The site on this target, a cytotoxic translational repressor of a toxin-antitoxin stability system from unclassified Opitutaceae, poses a problem of mixed chemistry. Aromatic and aliphatic side chains lie among charged ones, so a binder has to cover the greasy surface without stranding the polar groups around it. All structures and binding outcomes described here come from computation, not measurement.

The target sequence is: MSGKHPAYTVRARAQVYAFMQTLGLEDARKLKRAIKGLADGRGNIHALSEPLDGFYRLRQGGYRVVFWYRSGKIIECVFAERRSVIYELLQGEILARLRTGET

The starting design, a 92-residue minibinder, is: MSKKKVKTLHIMYRDKNGKLIIQPVTRESLKELFKDLSFEDKAAVLHALGAAENAAESKDPEEREKKLLAKSVDINKNKKKVYVFLVEEEVQ

A model of the two together, with the target as the first chain:
Amino acid sequence: MSGKHPAYTVRARAQVYAFMQTLGLEDARKLKRAIKGLADGRGNIHALSEPLDGFYRLRQGGYRVVFWYRSGKIIECVFAERRSVIYELLQGEILARLRTGET
Amino acid sequence: MSKKKVKTLHIMYRDKNGKLIIQPVTRESLKELFKDLSFEDKAAVLHALGAAENAAESKDPEEREKKLLAKSVDINKNKKKVYVFLVEEEVQ
């Protein structure tokens, strides 16, 4: 009997990588570290409610990563956001609106 | 002062009866779409929604235009599609 491994393998969909590329180096590093920590059950994790029940949210600073537990001991990070309309759907009756310009 | 423009995420798909559904993404429209989806299909839809949000907030105008036109998501083992797209409107 040998070795210990993290409880889960963490992987991320393309949007998560693209999102991290939009961040400054320090924020990207912190978020990447938080995502990697999911493998050991670490992090500021909250279960999401309907209609997103069965998914979870990892919070790191002002950023959020939605993930779920797949078979084969895999955690899949589905998307990442700073503060998105998807998150605000969980907070109330806010139409999914995205700002694309200035105040 | 310039007017604000918003882009509202929408979904389009056919329900189990073949009826075409086109709705803005809300708690209720997402609940209805997710009613019969596997977790893998739900994850694919959520990923597409996040990707559309990222593109809408990109500082590269060309990226915004290309990535915002529409995304299709294969669900039900590639037997059905869900389309995710943005509708641009001005805030009143």

This design is the first baseline, and its second helix supplies most of the contacts. Substitutions always refer to the binder, and target residues are identified as such.

V25E puts a charge on a loop valine that grazes target L89, L95 and A96. The substitution is expected to reduce affinity. The glutamate lies against target I86 and Y87 in a shifted pose, and binder V6, E53 and A56 lose contacts. A carboxylate is probably a poor fit for these largely nonpolar surroundings.

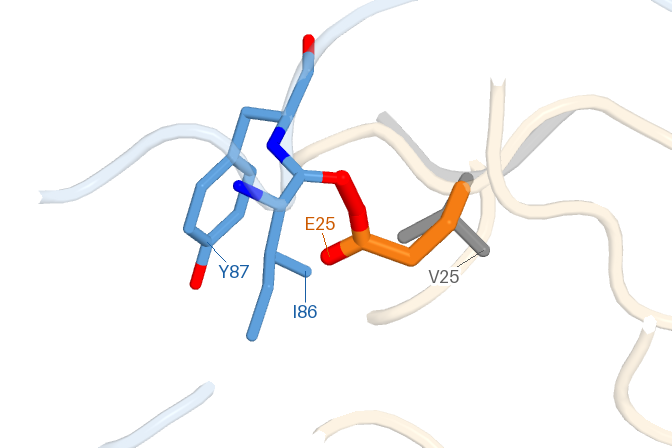
V25E is shown near target I86 and Y87, with the old binder laid onto the new pose, the old side chain gray, the new one orange and target residues blue. In every panel, a dashed line is a polar contact in that particular model; the text counts only contacts that most of the models share.

L49F/G50L enlarges two neighbors in helix 2. Both lightly touch target I86, and the glycine also approaches target Q15 and F79. The result is a large predicted loss. No reliable pose emerges, which suggests that this face of the helix cannot take so much added bulk.

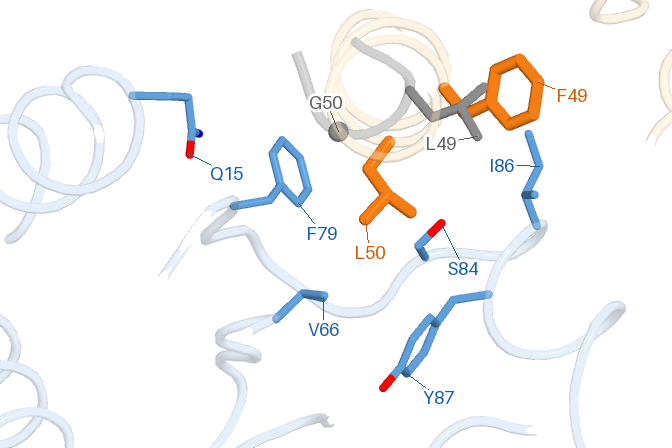
L49F/G50L is shown with target Q15, F79, I86 and nearby residues.

F39Y/L46F alters two hydrophobic contacts of the same helix: F39 rests on target G54, F55 and W68, and L46 on target L52, F55 and F79. This is predicted to diminish binding sharply. The complex cannot be modelled with confidence; either the new hydroxyl or the new ring might overfill the patch.

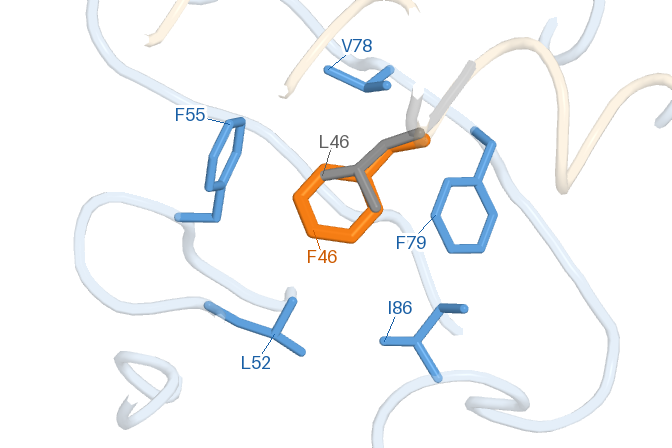
L46F is shown among target L52, F55, V78, F79 and I86.

A44E replaces a helix 2 alanine that just reaches target R13. Expected affinity stays about the same, and the baseline stands. The glutamate forms a salt bridge with that arginine, but an exposed ion pair may only repay the cost of shedding water.

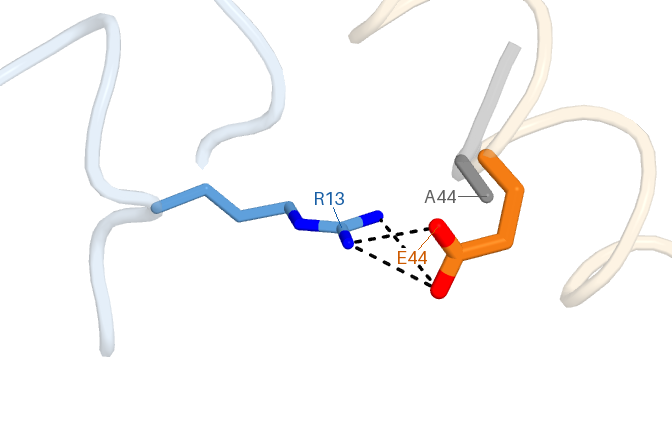
A44E is shown beside target R13.

In A51L/E53N, also in helix 2, the alanine contacts target Q15. The glutamate hydrogen-bonds to target S84 and the V85 backbone and touches L98, while sitting near the like charge of target E81. The pair is expected to enhance affinity and becomes the baseline. L51 stays against target Q15, N53 meets target V85 and L98, and binder R27 gains a salt bridge to target E50. Relief of repulsion and fuller packing are both plausible, and their shares cannot be separated.

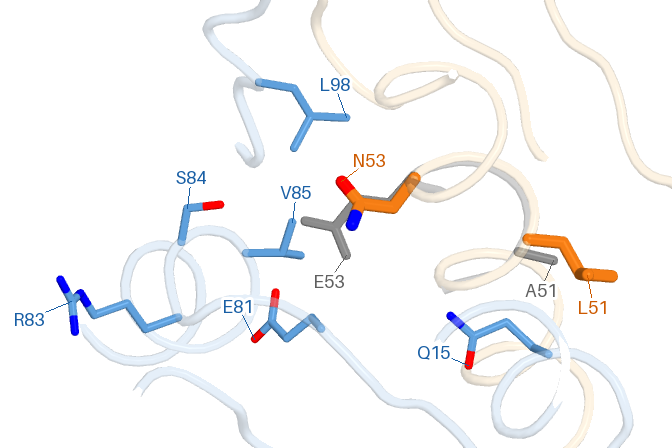
A51L/E53N is shown with target Q15, E81, S84, V85 and L98.

G50L/E57R changes the glycine, whose backbone now hydrogen-bonds to target Q15, and a helix 2 glutamate at the fringe of target R82. Predicted binding falls steeply. L50 reaches target F79 and L89 and R57 pairs with target E88, but the binder moves, losing the backbone hydrogen bond from its K7 to target L98. The new contacts seem to come at the expense of the overall fit.

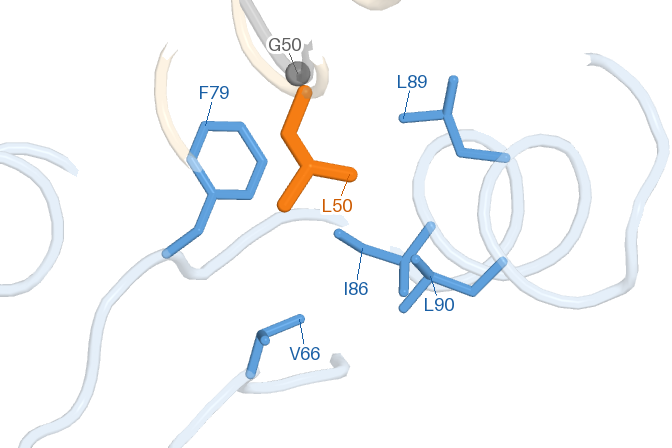
G50L is shown near target F79, I86 and L89, with the old binder laid onto the new pose.

Q23V/G50L combines the same glycine substitution with one in strand 2, where Q23 has no lasting contact with the target. Here the predicted loss is large. No dependable pose is found, and the leucine, being at the interface, is the likelier cause.

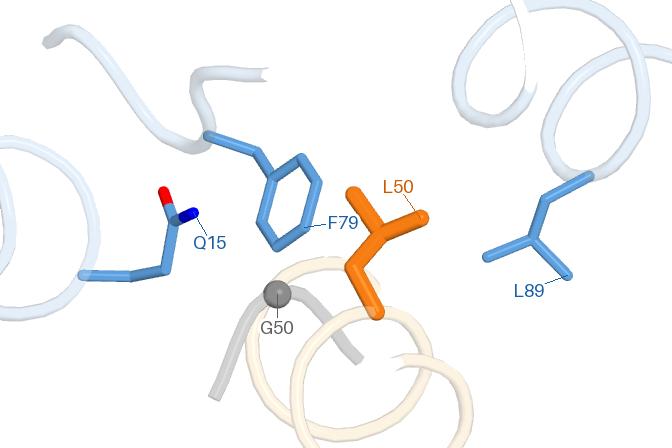
G50L is shown with target Q15, F79 and L89.

R27M/A43V replaces a helix 1 arginine that binds target E50 through both a salt bridge and a backbone hydrogen bond, along with a helix 2 alanine set against target F55, W68 and V78. The variant is predicted to diminish binding. M27 merely leans on target P51, and V43 finds the same partners as the alanine. Lost polar anchoring, crowding by the valine, or both could be responsible.

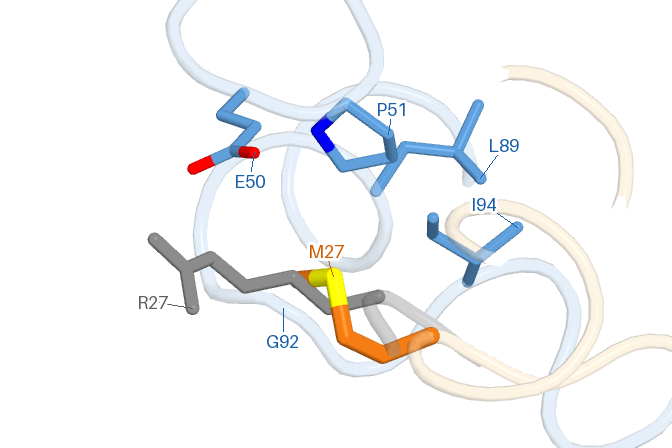
R27M is shown near target E50, P51 and L89.

F39M exchanges the ring lying on target G54, F55 and W68 for a flexible thioether chain. It gives a predicted gain and is carried forward. Methionine keeps the same partners, and binder R27 adds a hydrogen bond to the backbone of target L90. The more pliable side chain may settle better against the aromatic patch.

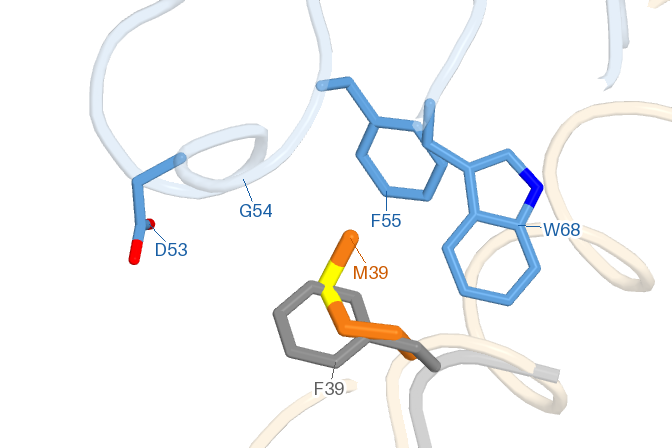
F39M is shown with target D53, G54, F55 and W68.

T8I/G50L involves a strand 1 threonine that brushes target A96 and R97, and the glycine, here in light contact with target Q15 and F79. This is expected to reduce affinity greatly. I8 only skims target L98, while L50 presses on target F79 and I86 in a displaced pose that costs binder E40, A43 and H47 contacts. G50L is never tested alone, but large predicted losses alongside four different partners suggest that the helix needs to pass close to the target here.

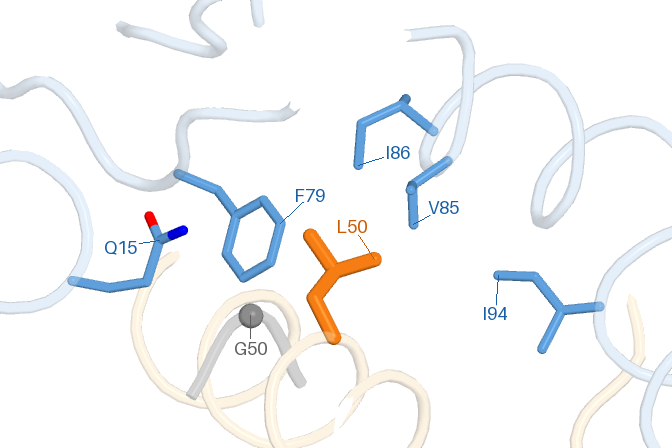
G50L is shown with target Q15, F79, V85, I86 and I94.

K7E/L86S reverses the charge of a strand 1 lysine loosely touching target R97, L98 and T100, and shortens a strand 4 leucine that by now has no steady partner. Predicted binding hardly changes, so neither is kept. E7 forms a salt bridge with target R99, and strand 1 gains backbone hydrogen bonds to the target's tail, while S86 stays out of contact. These additions do not explain the flat outcome.

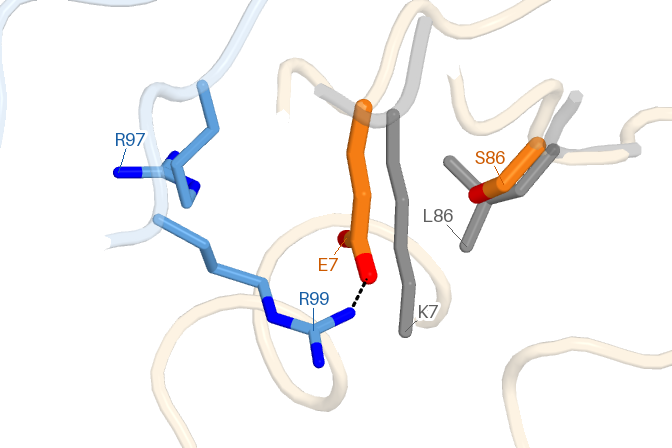
K7E/L86S is shown with target R97 and R99.

K7L/L51F makes that loosely engaged lysine hydrophobic and puts a ring in place of the leucine on target Q15. No real change in affinity is expected, and the baseline holds. L7 grazes target L98, and F51 adds target A14, while binder N54 loses its packing against target Q15. One contact may simply offset another.

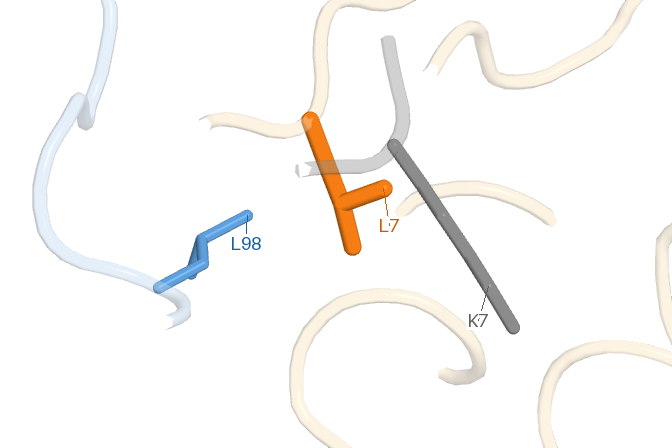
K7L is shown beside target L98.

E40F/A44E removes a helix 2 glutamate that bridges target R13 and R70 and lies on W68, and installs one at the alanine near target R13. The prediction is essentially level, and the variant is set aside. F40 makes only glancing contact with target W68 and R70, while E44 takes over the bridge to target R13, perhaps in compensation.

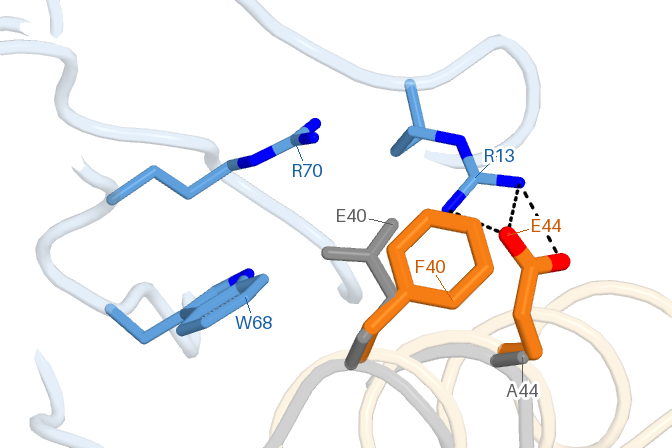
E40F/A44E is shown with target R13, W68 and R70.

N54Q/K71L lengthens a helix 2 asparagine that touches and hydrogen-bonds to target Q15, and replaces a strand 3 lysine with no steady target contact. The pair is predicted to boost binding and becomes the baseline. Q54 keeps the hydrogen bond, adds another to the backbone of target A18 and lies against target F19. Its extra reach is the likely reason, although L71, still out of contact, could help indirectly.

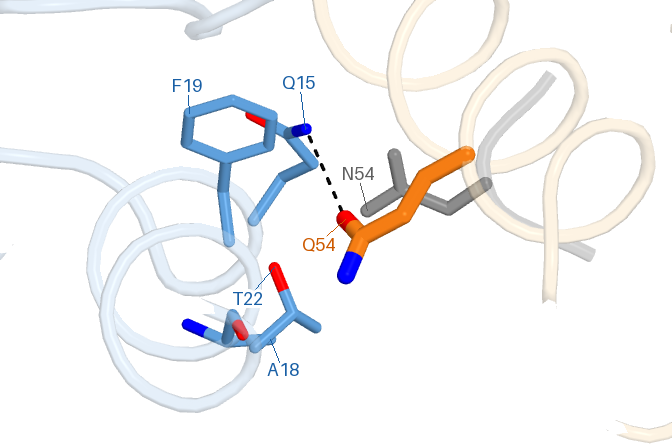
N54Q is shown with target Q15, A18, F19 and T22.

A44L/Q54V puts aliphatic side chains at the alanine near target R13 and at the glutamine engaging target Q15, A18 and F19. A loss of affinity is predicted. V54 still touches target Q15 and F19 but has no side-chain group for hydrogen bonding, which is probably costly. L44 gains nothing, and binder E40 loses its bridge to target R13.

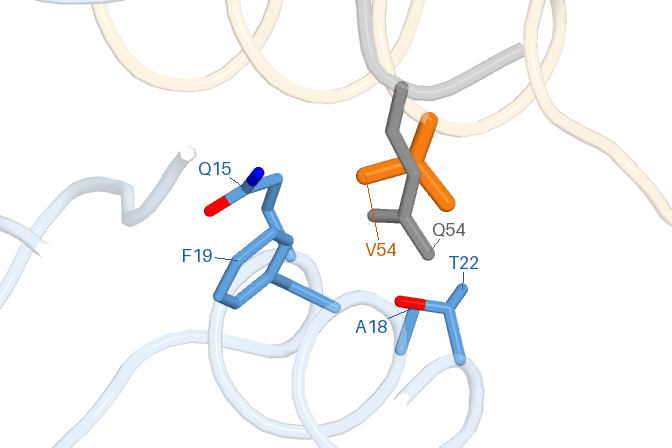
Q54V is shown with target Q15, A18, F19 and T22.

E40M neutralizes the glutamate that pairs with target R13 and R70, touches W68 and sits near the like charge of target E76. Expected affinity is about unchanged, so the glutamate stays. Methionine lies along target W68 and R70; packing and relief of repulsion may balance the lost salt bridges.

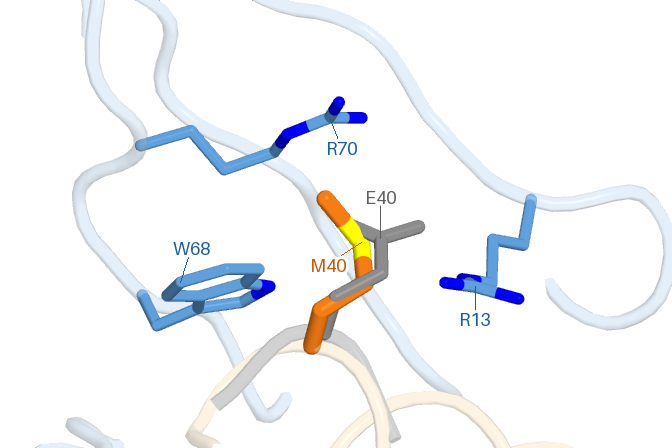
E40M is shown with target R13, W68 and R70.

V6R/L30H changes a strand 1 valine in slight contact with target R99 and a helix 1 leucine resting on target P51. The variant is expected to reduce affinity substantially. R6 only brushes target A96, and H30 touches target P51 and L90. Binder F34 and K42 gain contacts, but K31 loses its salt bridge to target E50 and A43 leaves target V78. A polar ring in a nonpolar spot may disturb the seating of helix 1, though the arginine could also contribute.

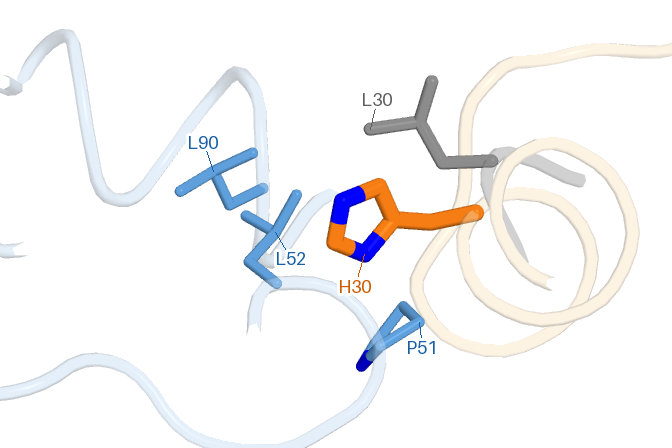
L30H is shown with target P51, L52 and L90.

The best design overall carries F39M/A51L/E53N/N54Q/K71L. It is predicted to bind far better than the starting design, with a confidently modelled interface.

Its sequence is: MSKKKVKTLHIMYRDKNGKLIIQPVTRESLKELFKDLSMEDKAAVLHALGLANQAAESKDPEEREKKLLALSVDINKNKKKVYVFLVEEEVQ

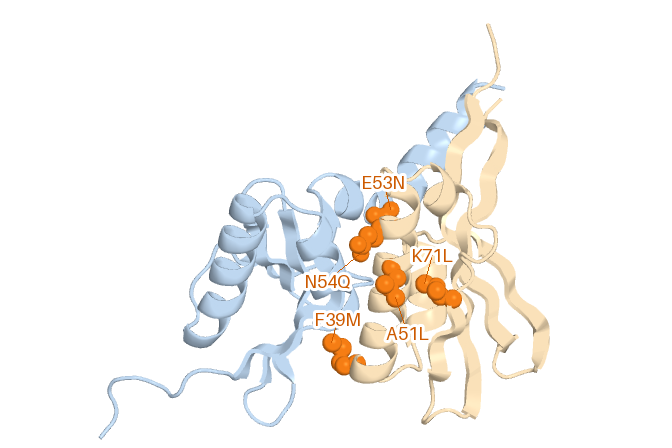
The final complex is shown with the target pale blue, the binder pale orange and the side chains that differ from the start as orange spheres.

For this target, the predictions favor a closely fitted helix 2 with modest hydrophobic side chains: methionine at 39, alanine at 43 and leucine at 46, covering target F55, W68 and F79. Position 50 is best left as glycine, next to H47 and L51, which hold target Q15. Further along, the favored design has a neutral asparagine at 53 and a glutamine at 54, long enough to hydrogen-bond to both target Q15 and the A18 backbone. On helix 1, it keeps R27 and K31 toward target E50 and leucine at 30 against target P51. Binder positions 7, 40 and 44 appear tolerant, and extra salt bridges there bring no clear predicted benefit. The changes to avoid are a charge at 25 and, judging from paired substitutions, added bulk at 46, 49 or 50, a polar ring at 30, and loss of the polar groups at 27 or 54.